Side-chain fit in a minibinder for a DUF1805 protein

A protein surface that mixes hydrocarbon with charge sets its partner two tasks: to cover the nonpolar groups, and to leave the charged ones either paired or in water. The site on this DUF1805 domain-containing protein from Methanosarcinaceae posed both, with leucines and aromatic rings lying among lysine, arginine and aspartate side chains.

The target sequence was: MIFETLEIDGKMFDAYSISLKPAPFLLIRSADKSFLACGFLDIAAADNLNACAAKVKGVKTFDDMLKAEVIAVTKEAEAKGVKVGMTGKEALLKF

The starting binder, a helical chain of 89 residues, was: MSRKEAIKIKKELMDMLDKVEDKDDIKKVLEKQLAFLETVKEEHPEIKEFIPKGKASLNAPLGKLLVKMATAMQHADQMLQKYIAQENN

A model of the two together, with the target as the first chain:
């Protein structure tokens, strides 16, 4: 597993790369109970739990996560202004 | 909970995450997170809605388990950090 603390525009995030086959599970979470996750995550299940979450695909590193396009969001993430088509970085900054 | 006890639990969770290889390991991490949340839910009733009820919630596809783990991780880490930040115990 890889753990990093990320600072983006003065906001702090905890980033996890958890070793799963065939690719790592990537998770970046804010202090505000929000998170950006890779394609392993079931976004509909996250929405059913009222999580504030967004999903990106095709990522293997934390930098990939920040640059990737958001492809799905939960209702709570949308309420914060996170939208499909944003970069992961833009989504994290709205959390 | 004491600061020393919280540091130990946080270390154990991080060590378990470091050893994850498959879905069964994700279940074990989630079980540890939920067990911790159960021990502190009376002091922090706001977390009760994030604690899954029943063992059936652990028999789920990987994508759903990862949602549960990510949610539980956030609440467990916040509570652990609160106890770790407290003065002398």
């Amino acid at each position: 597993m890889i753990f990093e603390t990320l600072e983006i525009d003065g906001k702090m995030f905890d980033a996890y790369s958890i070793s799963l086959k065939p690719a790592p599970f990537l998770l970046i979470r804010s202090a505000d109970k929000s998170f950006l996750a890779c394609g392993f995550l079931d976004i509909a299940a996250a929405d059913n739990l009222n999580a504030c979450a967004a999903k990106v695909k095709g990522v293997k590193t934390f930098d990939d996560m920040l640059k990737a396009e958001v492809i799905a969001v939960t209702k709570e993430a949308e309420a914060k202004g996170v939208k499909v088509g944003m970069t992961g970085k833009e989504a994290l900054l709205k959390f | 909970m004491s600061r020393k006890e919280a540091i130990k639990i946080k270390k154990e969770l991080m060590d378990m995450l470091d050893k994850v290889e498959d879905k069964d390991d994700i279940k074990k991490v989630l079980e540890k997170q939920l067990a911790f949340l159960e021990t502190v839910k009376e002091e922090h009733p706001e977390i009760k809605e994030f604690i899954p009820k029943g063992k059936a919630s652990l028999n789920a596809p990987l994508g759903k388990l990862l949602v549960k783990m990510a949610t539980a991780m956030q609440h467990a880490d916040q509570m652990l950090q609160k106890y770790i930040a407290q003065e002398n115990n």

All structures were computed, and every statement about binding is a prediction drawn from them rather than a measurement. At the start, the binder's fourth helix lay across the target's Phe25, Leu27, Phe35 and Phe40, while its first helix and the following loop met the target's Met1, Ile18 and Leu20. Each variant was made from the best design so far, the current lead, and compared with it.

When V20T was introduced, the prediction was tighter binding. Val20, in a binder loop, had rested against the target's Ile18 and Leu20. Threonine, similar in shape but bearing a hydroxyl, formed a hydrogen bond to the backbone of target Ser19, and the binder's neighboring Glu21 gained packing and a salt bridge with target Lys21. These polar pairings may explain the gain. The mutation was kept.

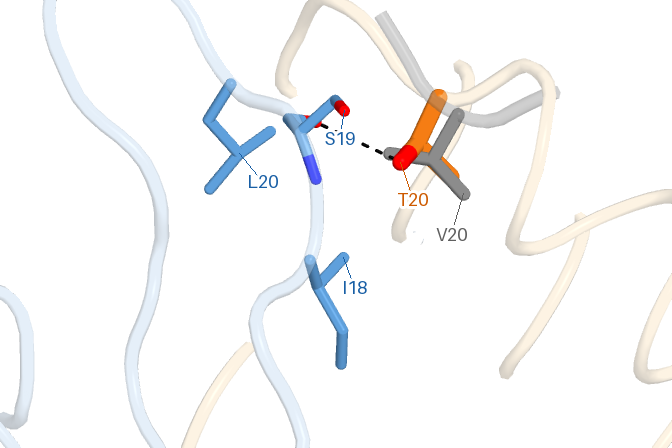
V20T beside target Ile18, Ser19 and Leu20, with the old side chain gray, the new one orange and the target's residues blue. These views use one predicted model apiece and draw its polar contacts as dashes; some don't hold up in repeat predictions, and the text doesn't count them.

The binder with V67A was predicted to outbind the current lead by a wide margin. Val67, on the fourth helix, had touched target Leu41, Asp42, Ala45 and Ala46, and alanine retained all but Asp42. Elsewhere, binder Met14 gained contact with target Phe3 and Tyr16, while the hydrogen bond from binder Thr20 was among the losses. The smaller side chain probably let the binder seat itself better. This variant became the lead.

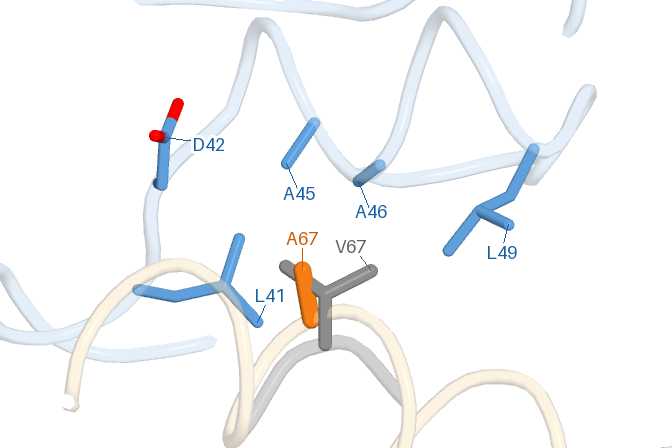
V67A among target Leu41, Asp42, Ala45 and Ala46.

After A70S, the binder was expected to bind far more loosely. Ala70, on the fourth helix, had sat against target Leu27 and Phe35. The variant could not be placed reliably, so its contacts were unknown, but a hydroxyl buried there would presumably give up water without finding a new partner. Alanine stayed.

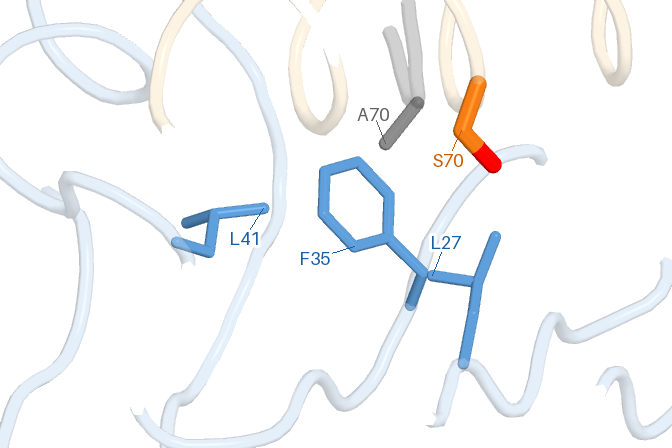
A70S laid onto the lead's pose, near target Leu27, Phe35 and Leu41.

Introducing L17D gave much looser predicted binding. Leu17, on the first helix, had lain against target Met1, and with aspartate no dependable complex emerged. A short, charged side chain was probably a poor companion for the nonpolar methionine. The lead kept its leucine.

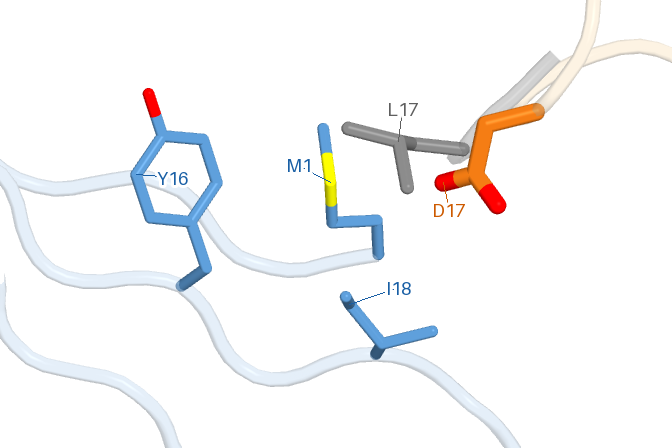
L17D laid onto the lead's pose, beside target Met1, Tyr16 and Ile18.

The binder with T71I roughly matched the current lead in predicted binding. Thr71, on the fourth helix, had contacted target Leu49 and Ala51, and isoleucine reached Phe35 as well. However, binder Phe50 and Lys68 lost contact with target Leu49, so the added nonpolar surface may have been offset nearby. The mutation was not retained.

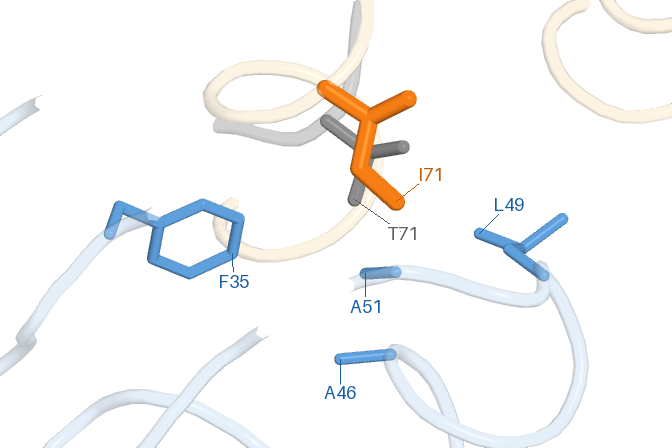
T71I with target Phe35, Leu49 and Ala51.

After H44D, the binder was expected to bind more tightly. His44, in a binder loop, had only grazed target Lys33, whereas aspartate formed a salt bridge with it. Replacing a mostly neutral ring with a negative charge plausibly accounted for the gain, which came despite lost contact between binder Leu62 and target Leu20. The mutation joined V20T and V67A in the lead.

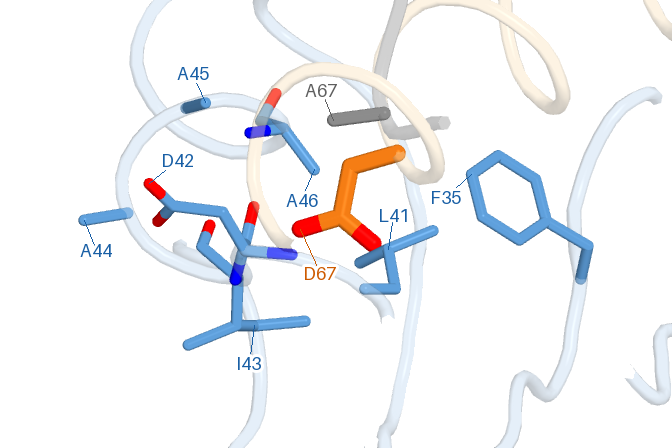
A67D laid onto the lead's pose, among target Leu41, Asp42, Ala45 and Ala46.



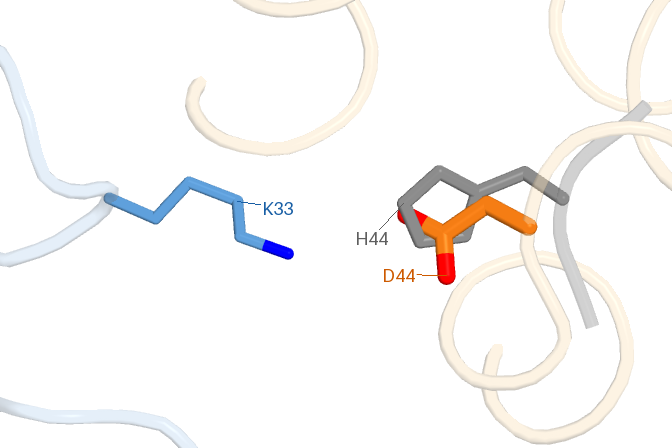
H44D next to target Lys33.

One variant had come just before H44D: when A67D was introduced, predicted binding was much looser. Binder Ala67 had fitted against target Leu41, Ala45 and Ala46, and the variant had no trustworthy placement. Aspartate probably crowded this spot and buried a charge near target Asp42. Alanine had therefore been kept.

The binder with M69D was predicted to fall far short of the current lead. Met69, on the fourth helix, had leaned on target Phe25, and no convincing arrangement was found for the variant. Flexible methionine can mold itself to an aromatic ring, whereas aspartate probably removed that cover and put a charge in its place. The mutation was dropped.

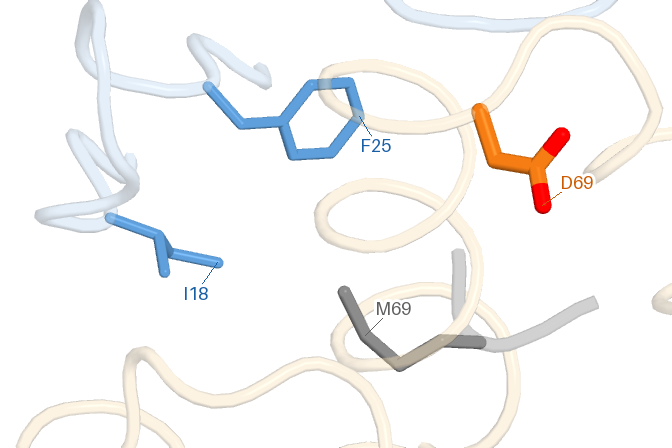
M69D laid onto the lead's pose, near target Ile18 and Phe25.

After E49L, the binder was expected to bind much as before. Glu49, on the third helix, had brushed target Asn50, and leucine made no lasting contact with the target. Binder Thr20 and Glu21 gained polar contacts while binder Leu17 and Met73 lost some packing. The position appeared to contribute little, and the lead was unchanged.

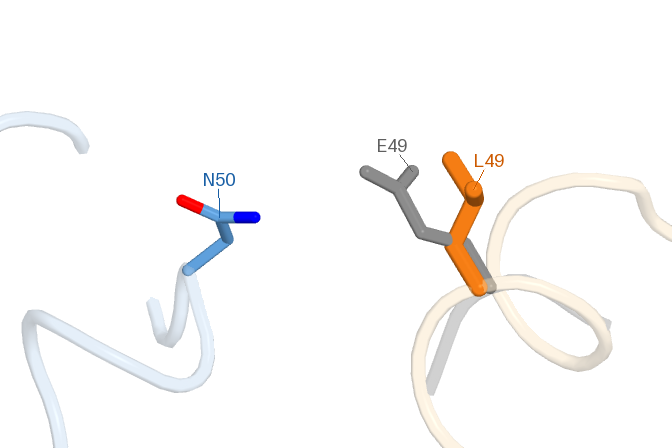
E49L beside target Asn50.

When L66Q was introduced, predicted binding loosened greatly. Leu66, on the fourth helix, had nestled among target Leu20, Phe25 and Phe40. The variant's binding mode was unresolved, but glutamine's amide needs hydrogen-bond partners, which these side chains cannot supply. Polarity was therefore the likely cause, and leucine remained.

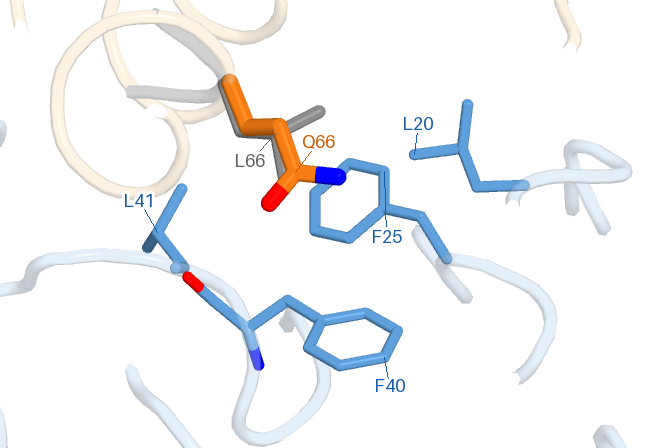
L66Q laid onto the lead's pose, among target Leu20, Phe25 and Phe40.

The binder with M14V was computed to be about level with the current lead. Met14, on the first helix, had reached target Phe3 and Tyr16, while the shorter valine only skimmed target Met1. Binder Glu49 gained a hydrogen bond to target Asn50. Either that compensated or the methionine's packing had mattered little. The lead kept Met14.

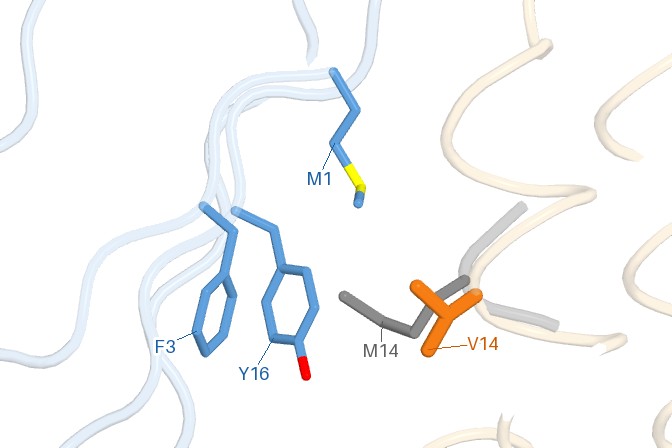
M14V with target Met1, Phe3 and Tyr16.

After L17W, predicted binding stayed about the same. Binder Leu17 by then touched target Met1, Tyr16 and Ile18. Tryptophan kept Met1 and Ile18 and added backbone hydrogen bonding to target Ser19, although binder Ala70 lost contact with target Leu27. Taken with L17D, this suggested that the position accepted extra nonpolar bulk much more readily than a negative charge. The mutation was not carried forward.

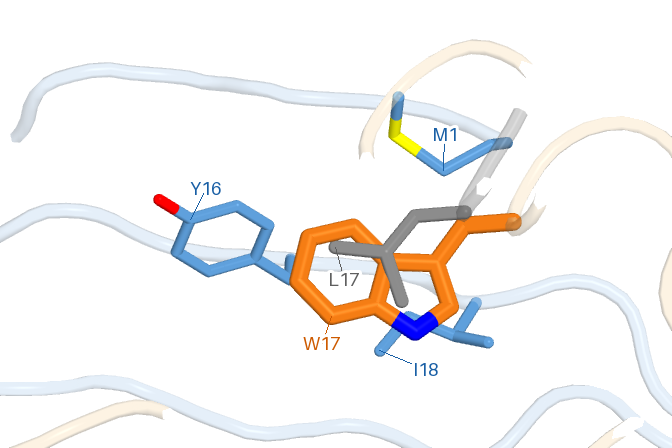
L17W against target Met1, Tyr16 and Ile18.

Introducing F50D led to far weaker predicted binding. Phe50, on the third helix, had covered target Leu49, and the variant settled into no reliable orientation. Exchanging an aromatic ring for a carboxylate probably removed useful nonpolar packing. Phenylalanine was retained.

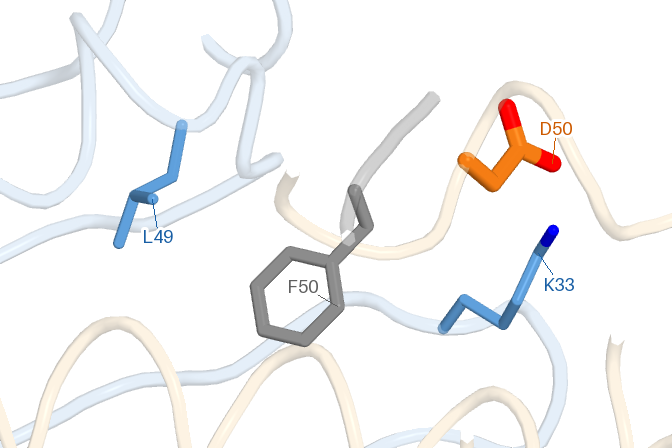
F50D laid onto the lead's pose, near target Lys33 and Leu49.

The binder with E21Y was predicted to bind about as well as the current lead. Glu21, in a binder loop, had by this stage made only glancing contact with target Ser19, Leu20 and Lys21. Tyrosine rested on Ser19 and formed a main-chain hydrogen bond with Lys21, a bond that requires no particular side chain. These contacts brought no evident benefit, and glutamate stayed.

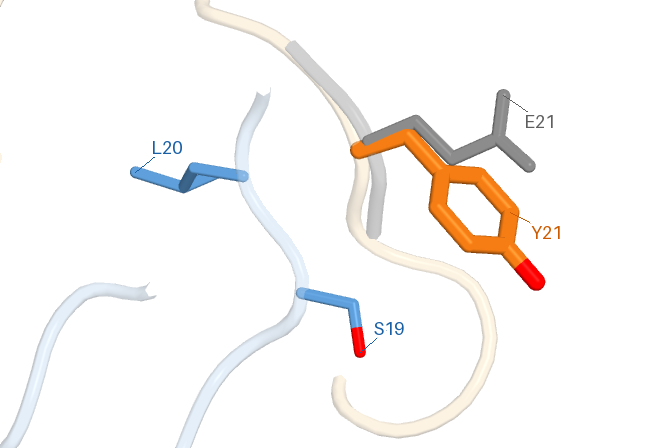
E21Y alongside target Ser19 and Leu20.

After Q78M, the binder was expected to hold the target about as firmly as before. Gln78, on the fourth helix, had touched target Lys33 and hydrogen-bonded to it. Methionine gave up the bond but lay against both Asp32 and Lys33 of the target, apparently an even trade. The lead did not change.

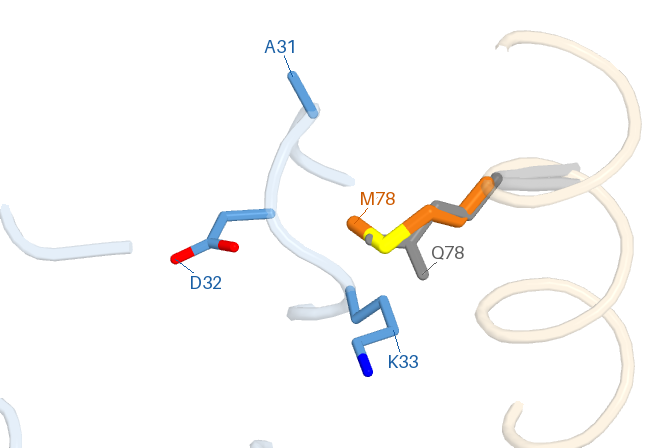
Q78M near target Ala31, Asp32 and Lys33.

When Q74G was introduced, predicted binding held roughly steady. Gln74, on the fourth helix, had contacted target Arg29, Lys33 and Phe35, with a hydrogen bond to Arg29, and glycine kept almost none of this. New hydrogen bonds, including one from binder His75 to target Lys33, may have compensated, but the contacts did not clearly explain the tolerance. Glutamine was kept.

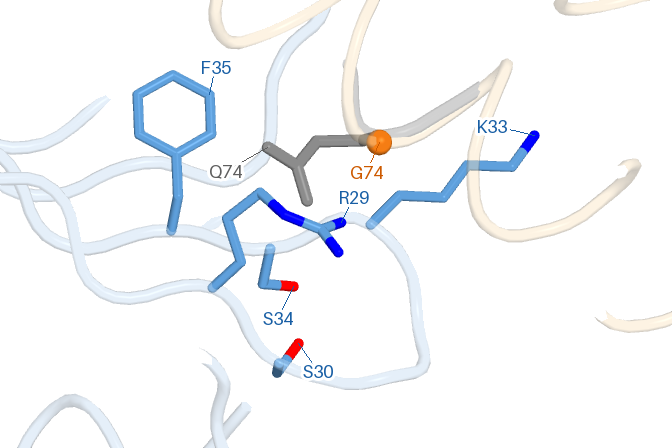
Q74G with target Arg29, Lys33 and Phe35.

The binder with K64Y was predicted to underperform the current lead severely. Lys64, on the fourth helix, had lain against target Asp42 and Ala45, and the variant yielded no credible complex. A rigid ring may have crowded the site, or the loss of positive charge near Asp42 may have mattered, although no salt bridge had been modelled there. Lysine remained.

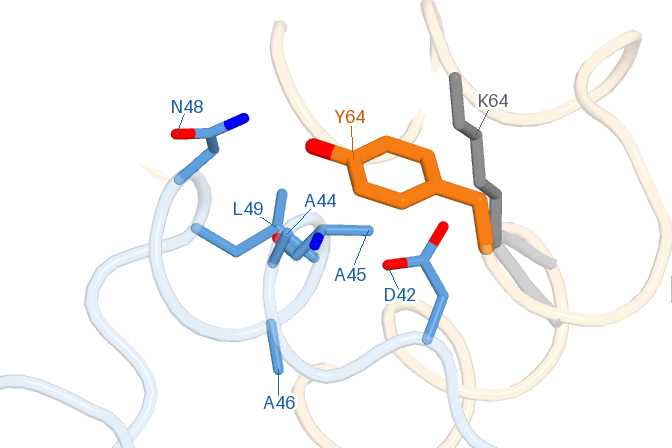
K64Y laid onto the lead's pose, near target Asp42, Ala45 and Leu49.

The best design overall was V20T/H44D/V67A, which had a confidently modelled interface and was predicted to bind far better than the starting binder.

Its sequence was: MSRKEAIKIKKELMDMLDKTEDKDDIKKVLEKQLAFLETVKEEDPEIKEFIPKGKASLNAPLGKLLAKMATAMQHADQMLQKYIAQENN

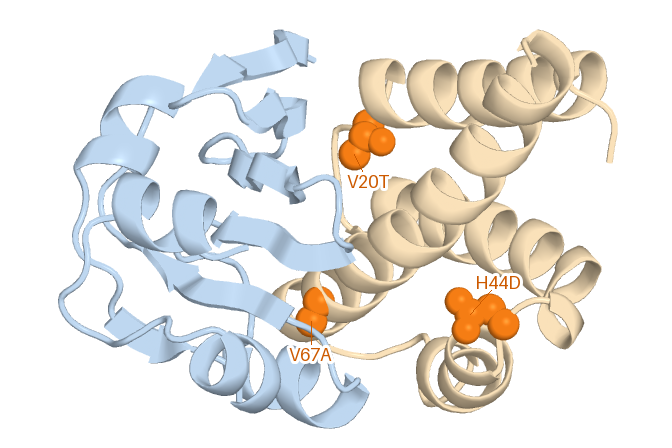
The whole final complex, with the target pale blue, the binder pale orange and the side chains of V20T/H44D/V67A as orange spheres.

The predictions favored a nonpolar center built on the binder's fourth helix: Leu66 against target Leu20, Phe25 and Phe40, Met69 against Phe25, and Ala70 against Leu27 and Phe35. Binder position 67 did best when small and nonpolar, with alanine well ahead of both valine and aspartate. On the flanks, they favored leucine or tryptophan at binder position 17 and phenylalanine at 50, over target Leu49.

Polar groups were favored where a partner was available, as with binder Asp44 opposite target Lys33. Threonine was preferred to valine at binder position 20, although its hydrogen bond did not persist in the final model. Binder positions 14, 21, 49, 71, 74 and 78 each tolerated the one replacement tried. What the predictions argued against in the binder was aspartate at 17, 50, 67 or 69, even an uncharged polar group at 66 or 70, and tyrosine in place of Lys64.